The binder covered a broad face of TrpI, a bacterial transcriptional regulator of the helix-turn-helix type. That surface was mostly helical, with a strand at one edge and loops at the other, and the binder lay across it as two long helices. All the structures and binding changes here came from computation, with nothing measured at the bench.

The target sequence: MIADTDGEPGSRKNPSRLPSLMALRCFAAAARTQNFSQAAGSLHLTHGAVSRAVRMLEDDLGLALFERRNRGVFLTEAGRRLQRAVDEGFGLIEEATRELRHSAREAPLVLSCEPTLLMRWLIPRWPGFQARHPDAAVHLVAGGGPFSFDGGIDLAIRRNDFDWPASVQAQPLFEEKVGPVCSPGRVDAFFDTTGASPSLRRDAVRLHTRTRPQAWPSWMQMQGASAGAGGKEQVFEHFYFSLQAAVAGLGVAIGPWHLVCDDLASGVLAAPLGFVADGSGYFLLSPQKPAAGRQRQLLDWLLSVV

The starting binder: SRRFRRFRGMSRRERRALFRLLKRQLRRNAEYYERNVRKLIRMSKDPEEKEFYKELLKEMREFHEELMKMLEEMAK

Backbone model:
């Protein structure tokens, strides 16, 4: 028979029990900001309440989770371990409750995707997602660059060419690779294929994309090449326009691989010089790490088709 | 205007043949992307989702017509 002892609650009575959920919430908020006042504000509690909850948690575990220094509060190694576990666990709970509140009929997830990637890559593959997950109501919208999750977007596919808030969770989907592409019937006009390896002719017509004005200069720098002074240039507003112009035989565009892969497979574009990584990538952005339900199904499917 | 020198080394007949081929290729390519959008229009059960795909298809077709006009002008 186990006797109850008054002065030492929890230390010897239940070795496998979970700590207080309120203490874990206070800890997670403090860990995220490393500022007890800021954590208290976000939880609508006082600084003292958050500090006491964290201290109780440390006492319960027998470990320090924070170190206090002159100008701030910092996580210990034990604190970082606990933070990862708590963030993952609360993330699962939050996603499950969100799904329970949503009716599939009443509240589809909204996935925002850059227009050209949407039109040239995602839409051709989207029936595959719908067939695999017919009960996952996900609606597509077009959008690029900065946005807010408060404005009716639940998830976004974006290239990392702008800064997003540190609170946004970003899961890598694919590396961006770029290379010059043109109609196969125009390869001899724009490329010299008679040497040891193909090269871009100095007088090739270059098709520029206004939303990526550095595409040609950056590719040339990566290749150690310089632009020919005599080549003609044409500028189009978006990659959808410039890539269609390349299909039409008007010139050579710098094509991101995911925007041209279907055209390469069908033979309406050629890439005589292949593709190189440009140091950027595409990410699935979300307010919470996708852990279960429709968001996880979407992430897993995206990773399977990249 | 009927200028052979727009495409260096090509006769007028060769240039017209090239542009006919480029137009055919562009139509086939545009149809690939448009039919994938039309498939989603048919599969969609939600009116707002269906309207999104219809507006997207309209934009794709408007650009296709602009590009065809550009090819016609370059072929002159």
């Amino acid at each position: 028979m186990i006797a109850d002892t008054d002065g030492e609650p929890g230390s010897r009575k239940n070795p496998s029990r979970l700590p207080s959920l309120m203490a874990l919430r206070c800890f997670a908020a403090a860990a995220r900001t490393q500022n007890f006042s800021q954590a208290a504000g976000s939880l609508h509690l006082t600084h003292g309440a958050v500090s006491r909850a964290v201290r109780m948690l440390e006492d319960d575990l027998g470990l320090a989770l924070f170190e206090r220094r002159n100008r701030g509060v910092f996580l210990t190694e034990a604190g970082r371990r606990l933070q990862r576990a708590v963030d993952e666990g609360f993330g699962l709970i939050e996603e499950a409750t969100r799904e329970l509140r949503h009716s599939a009929r009443e509240a589809p997830l909204v996935l925002s995707c850059e227009p050209t990637l949407l039109m040239r890559w995602l839409i051709p593959r989207w029936p595959g997602f719908q067939a695999r997950h017919p009960d996952a109501a996900v609606h597509l919208v077009a959008g690029g660059g900065p946005f807010s999750f408060d404005g009716g977007i639940d998830l976004a596919i974006r290239r990392n060419d702008f800064d997003w808030p540190a609170s946004v969770q970003a899961q890598p989907l694919f590396e961006e690779k770029v290379g010059p592409v043109c109609s196969p019937g125009r390869v001899d006009a724009f490329f010299d294929t008679t040497g040891a390896s193909p090269s871009l002719r100095r007088d090739a017509v270059r098709l520029h994309t206004r939303t990526r004005p550095q595409a040609w200069p950056s590719w040339m720098q990566m290749q150690g090449a310089s632009a020919g002074a005599g080549g003609k240039e044409q500028v189009f507003e978006h990659f959808y326009f410039s890539l269609q112009a390349a299909v039409a035989g008007l010139g050579v565009a710098i094509g991101p691989w995911h925007l041209v892969c279907d055209d390469l497979a069908s033979g309406v574009l050629a890439a005589p010089l292949g593709f190189v990584a440009d140091g950027s990538g595409y990410f699935l952005l979300s307010p919470q790490k996708p852990a279960a339900g429709r968001q996880r199904q979407l992430l897993d499917w995206l990773l399977s088709v990249v | 205007s009927r200028r052979f020198r727009r495409f260096r080394g090509m006769s007028r007949r060769e240039r017209r043949a090239l542009f006919r081929l480029l137009k055919r290729q562009l139509r086939r390519n545009a149809e690939y992307y448009e039919r994938n959008v039309r498939k989603l229009i048919r599969m969609s059960k939600d009116p707002e989702e269906k309207e999104f795909y219809k507006e997207l298809l309209k934009e794709m077709r408007e650009f296709h017509e602009e590009l065809m006009k550009m090819l016609e002008e370059m072929a002159k």

Each round was built on the best design so far, the working design, and compared with it.

Round one, Tyr33Phe, was computed to be strongly unfavorable. Tyr33, in the binder's first helix, had hydrogen-bonded to the target's Arg120 and Asp263 and packed against Pro124. Phenylalanine, lacking the hydroxyl, settled against Met119 and Ile123 instead, and the whole binder shifted. The hydroxyl had probably helped fix its position.

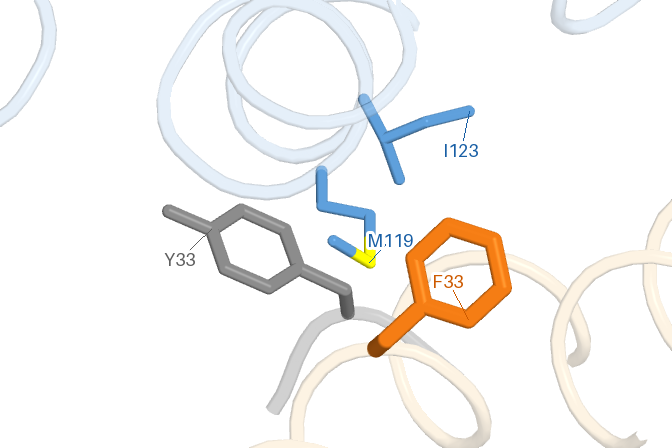
Tyr33Phe near target Met119 and Ile123, with the old binder laid onto the new pose, the old side chain gray, the new one orange and target residues blue. The close-ups each come from a single predicted structure, whose polar contacts are dashed; the text follows the consensus of the predictions, so the two can differ.

With Tyr33Thr in round two, predicted affinity fell sharply. Threonine offered a hydroxyl, but on a short side chain that only grazed the target's Arg120, and the binder moved again. The site seemed to need reach as well as polarity.

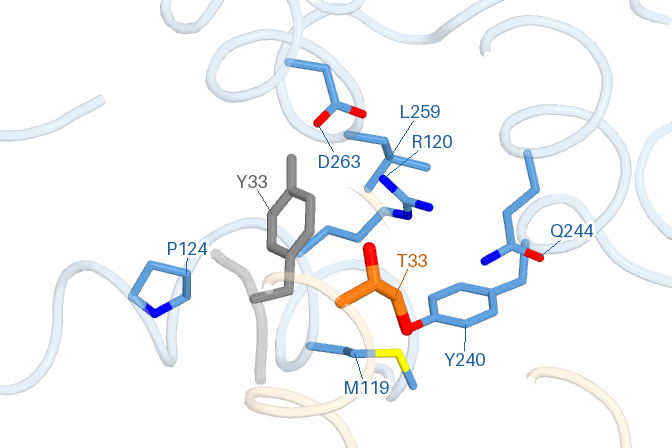
Tyr33Thr with target Arg120, Asp263 and their neighbors.

Round three brought Phe63Asp, and predicted affinity rose. In the binder's second helix, Phe63 had rested on the target's Phe241 and Gln244. Aspartate lay against Tyr240 and Phe241, and the binder's Glu66 also reached Phe241. A polar group may have suited this spot, though the contacts did not clearly explain the gain. Asp63 joined the working design.

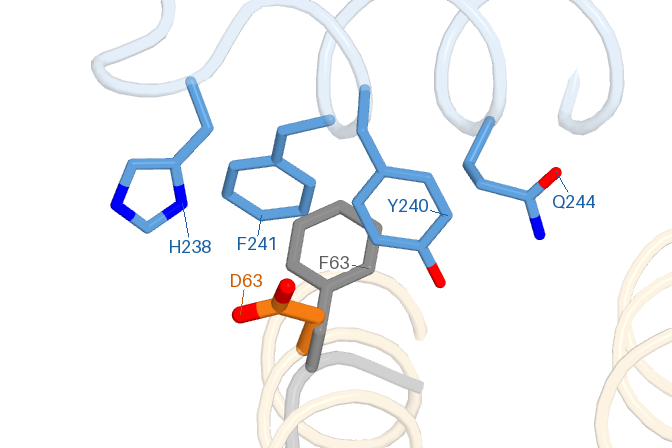
Phe63Asp beside target His238, Tyr240, Phe241 and Gln244.

In round four, Leu40Trp/Glu49Phe was expected to reduce affinity greatly. The binder's Leu40 had fitted among the target's Ile123, Trp126 and Pro127, whereas tryptophan met only Trp126. Phe49, in the second helix, touched target His139 as glutamate had, but the binder's Asp46 lost that histidine. Tryptophan may have been too bulky, although the loss could not be assigned to either mutation.

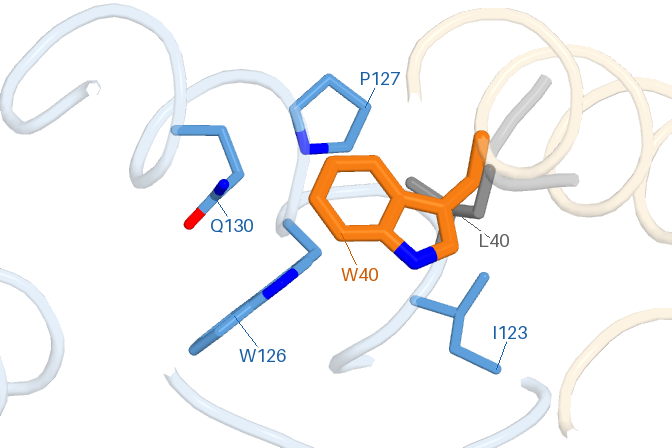
Leu40Trp with target Ile123, Trp126, Pro127 and Gln130.

Round five tried Tyr33Phe on the design carrying Asp63, and predicted affinity dropped steeply. This time the ring stayed against the target's Arg120 and Asp263 and touched Pro124, but the hydrogen bond to Asp263 was gone. Packing without the hydroxyl was apparently not enough.

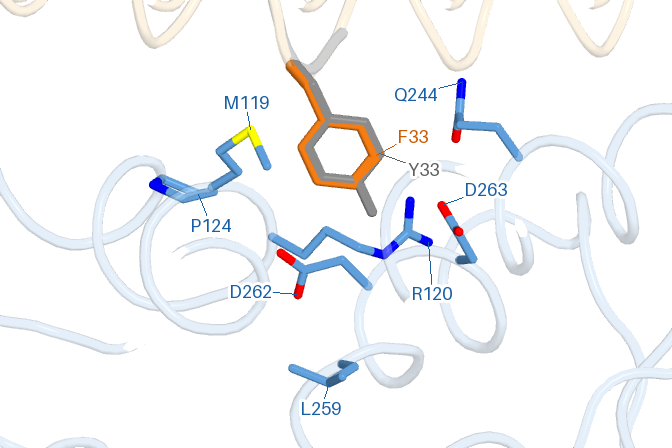
Tyr33Phe among target residues including Arg120, Pro124 and Asp263.

Arg2Leu/Asp63Tyr, in round six, left predicted affinity about the same and was not kept. Position 2, in the binder's opening loop, had no lasting contact as either residue. Tyr63 lay against the target's Tyr240 and Phe241, just as aspartate had. Neither small size nor negative charge therefore looked essential there, although both residues offered a polar group that phenylalanine lacked.

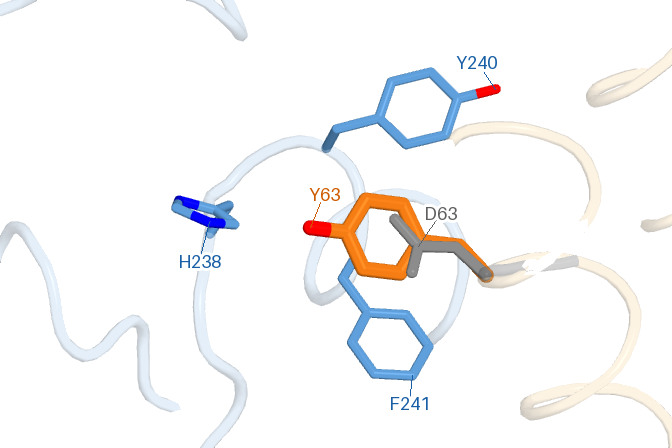
Asp63Tyr beside target His238, Tyr240 and Phe241.

Round seven's Arg6Lys/Leu22Ile was computed to be neutral. The binder's Arg6, in the same loop, had only brushed the target's Arg186 and Ala189, and lysine found no steady partner. In the first helix, isoleucine took over leucine's hydrophobic contact with target Ala248. The working design stayed as it was.

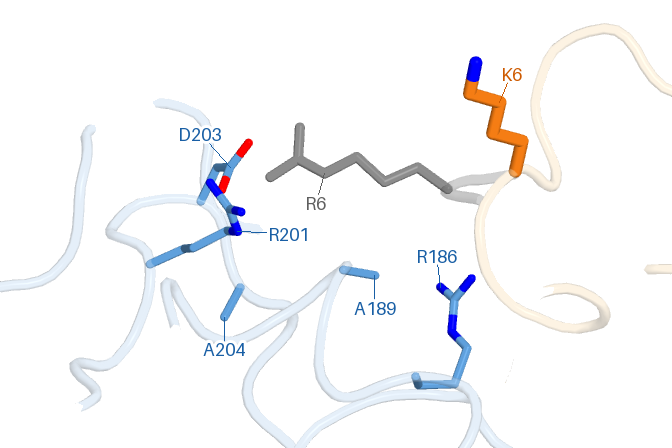
Arg6Lys near target residues including Arg186, Ala189 and Asp203.

Predicted affinity fell a long way in round eight, with Asn36Leu/Asp46Lys. In the first helix, Leu36 kept asparagine's contact with the target's Pro124 and added Ile123, while the binder's Val37 lost Ile123 and its Tyr32 lost a hydrogen bond to Asp262. In the loop between the helices, Lys46 gave up aspartate's contact with target His139. Either disturbance, or both, could have been responsible.

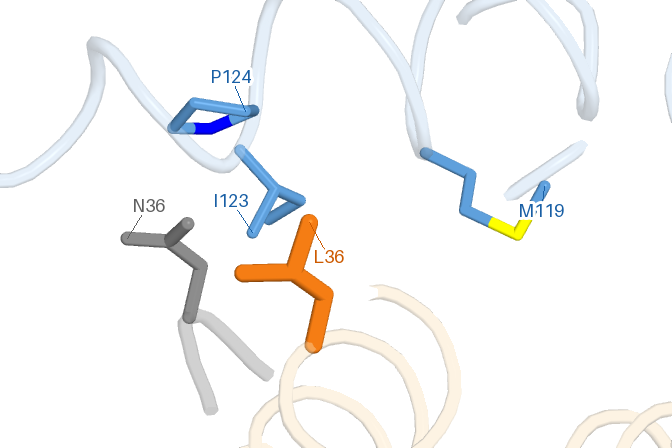
Asn36Leu with target Met119, Ile123 and Pro124.

In round nine, Arg2Tyr was expected to leave affinity essentially unchanged. Like arginine, tyrosine made no persistent contact with the target, so its chemistry probably mattered little. It was set aside.

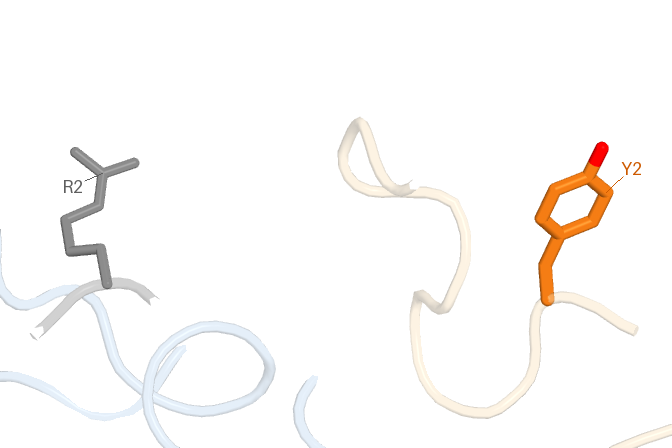
Arg2Tyr, with the old binder laid onto the new pose and no target residue close enough to draw.

Leu40Phe, in round ten, barely moved predicted affinity and was not adopted. The ring kept the target's Trp126 and exchanged Ile123 and Pro127 for Leu140. The binder's Tyr53 picked up Leu118 and Ile123, while its Phe52 lost much of its packing. These changes may have balanced out, so an aromatic at position 40 was not in itself a predicted liability.

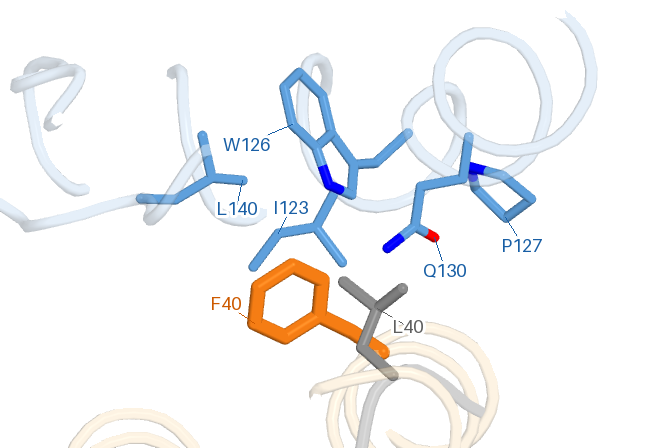
Leu40Phe with target Ile123, Trp126, Pro127, Gln130 and Leu140.

Round eleven, Arg6Asp, was also computed to be neutral. Arginine had skimmed the target's Arg186 and Ala189, and aspartate skimmed Arg186 and Val205. Such loose contact was probably why reversing the charge mattered so little. Arg6 stayed.

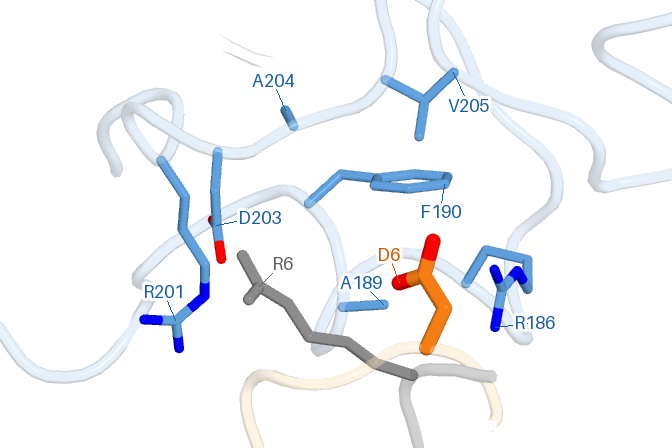
Arg6Asp near target residues including Arg186, Ala189 and Val205.

Leu21Tyr, in round twelve, was expected to enhance affinity. Leu21, in the binder's first helix, had made no stable contact, but the longer tyrosine reached Gly185 in a target loop. Glycine leaves its backbone exposed, which plausibly gave the flat ring a place to rest. Elsewhere, the binder's Tyr32 gained contact with Pro124 and Tyr33 with Tyr240, although Asn29 lost its hydrogen bond to Asp263. Tyr21 was carried forward.

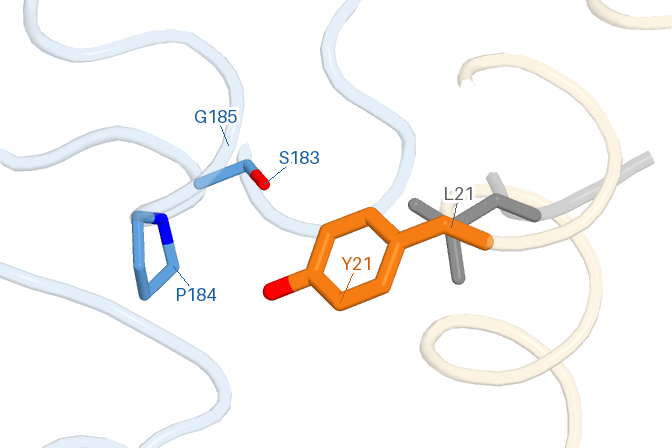
Leu21Tyr beside target Ser183, Pro184 and Gly185.

Round thirteen's Asn29Ser/Glu49Gln was computed to be favorable. In the first helix, Ser29 kept asparagine's hydrogen bond to the target's Gln244 and its packing on Val247 and Val268, and restored the bond to Asp263. Gln49 stayed against target His139 and added packing and a backbone hydrogen bond at Leu140, on the strand. Both additions could have helped, and neither mutation was tried alone. The pair entered the working design.

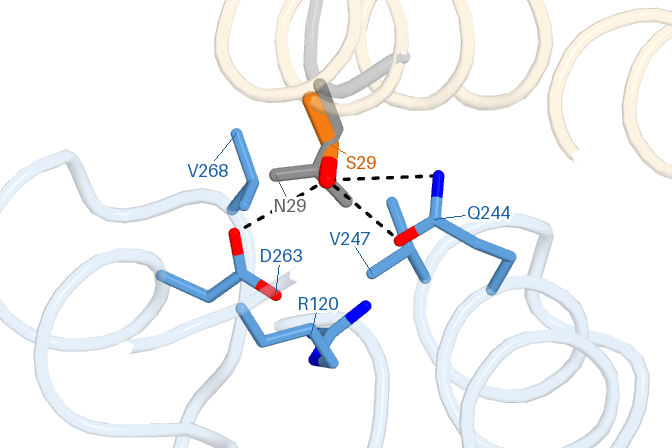
Asn29Ser with target Arg120, Gln244, Val247, Asp263 and Val268.

With Arg6Lys alone in round fourteen, predicted affinity held steady. The binder's Arg6 had by then formed a salt bridge with the target's Asp203, whereas lysine simply lay against Ala189. That peripheral bridge seemed to contribute little. The mutation was not kept.

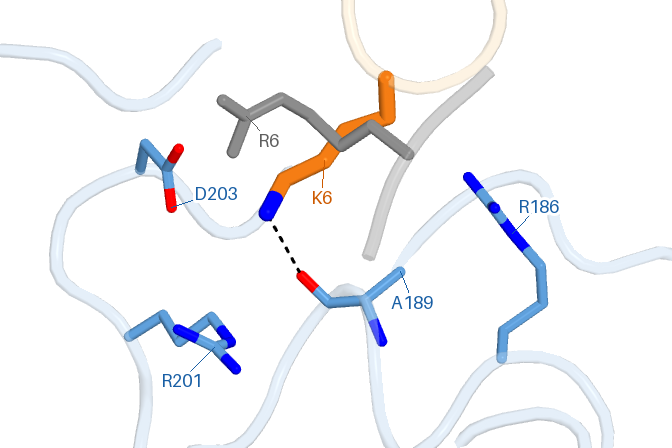
Arg6Lys near target Arg186, Ala189, Arg201 and Asp203.

Phe52Leu, in round fifteen, made no appreciable difference to predicted affinity. In the second helix, Phe52 had spread over the target's Leu118, Leu140, Val141 and Ala142, and leucine retained only Leu140. The binder's Leu56 took up Leu118, perhaps compensating. Phe52 remained.

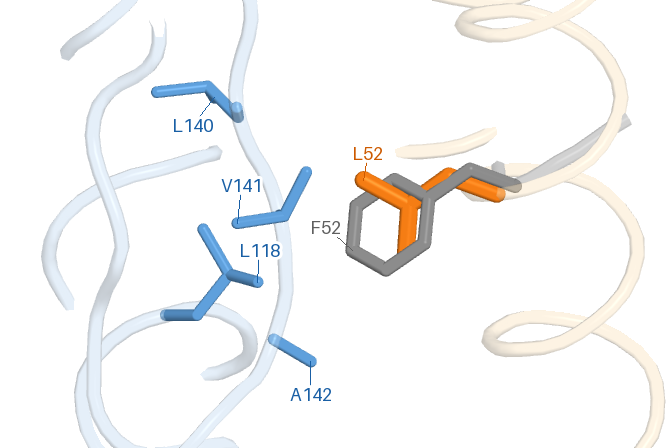
Phe52Leu with target Leu118, Leu140, Val141 and Ala142.

In round sixteen, Asp46Phe was computed to be neutral and was not taken up. Phenylalanine kept aspartate's contact with the target's His139 and added Pro108, while the binder's Gln49 lost its packing on Leu140. This loop position evidently did not require a negative charge.

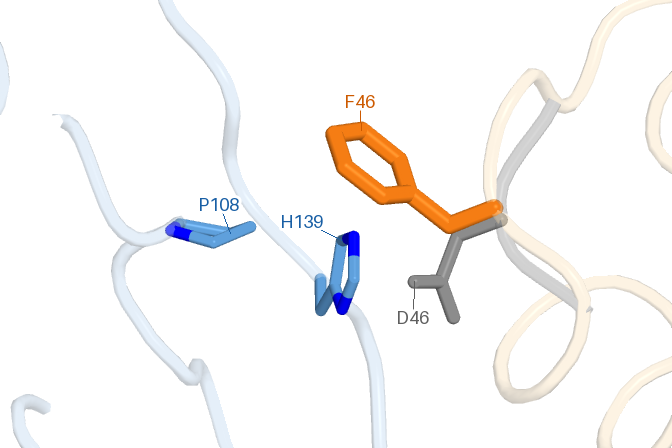
Asp46Phe beside target Pro108 and His139.

The best design overall was the one from round thirteen, carrying Leu21Tyr/Asn29Ser/Glu49Gln/Phe63Asp. Its predicted affinity was far above that of the starting binder, and its interface was modelled with confidence.

The final binder: SRRFRRFRGMSRRERRALFRYLKRQLRRSAEYYERNVRKLIRMSKDPEQKEFYKELLKEMREDHEELMKMLEEMAK

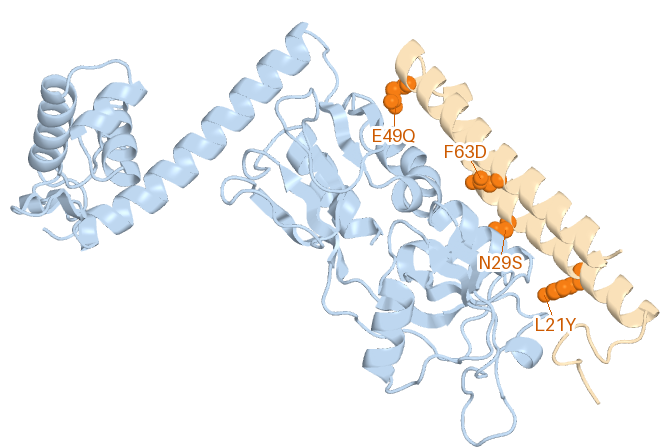
The whole final complex, with the target pale blue, the binder pale orange and the side chains that differ from the start as orange spheres.

What the predictions favored most clearly was tyrosine at binder position 33, long enough to hydrogen-bond to the target's Asp263 and Arg120. Next to it, they favored a small hydrogen-bonding residue at 29, facing Gln244 and Asp263, together with glutamine at 49, reaching the Leu140 backbone. They also preferred tyrosine at 21, against Gly185, and aspartate at 63, where it hydrogen-bonded to His238 in the final model and where tyrosine appeared comparable.

Hydrophobic packing supported these contacts, with leucine or phenylalanine at binder position 40 against the target's Trp126, and either residue at 52 on the strand. The binder's Leu56, Met60 and Leu67 covered Met119, Tyr240 and Phe241, though they were never varied. Binder positions 2 and 6 offered little to gain. The changes to avoid, by these predictions, were removing the hydroxyl or the reach of Tyr33, and the pairs Leu40Trp/Glu49Phe and Asn36Leu/Asp46Lys.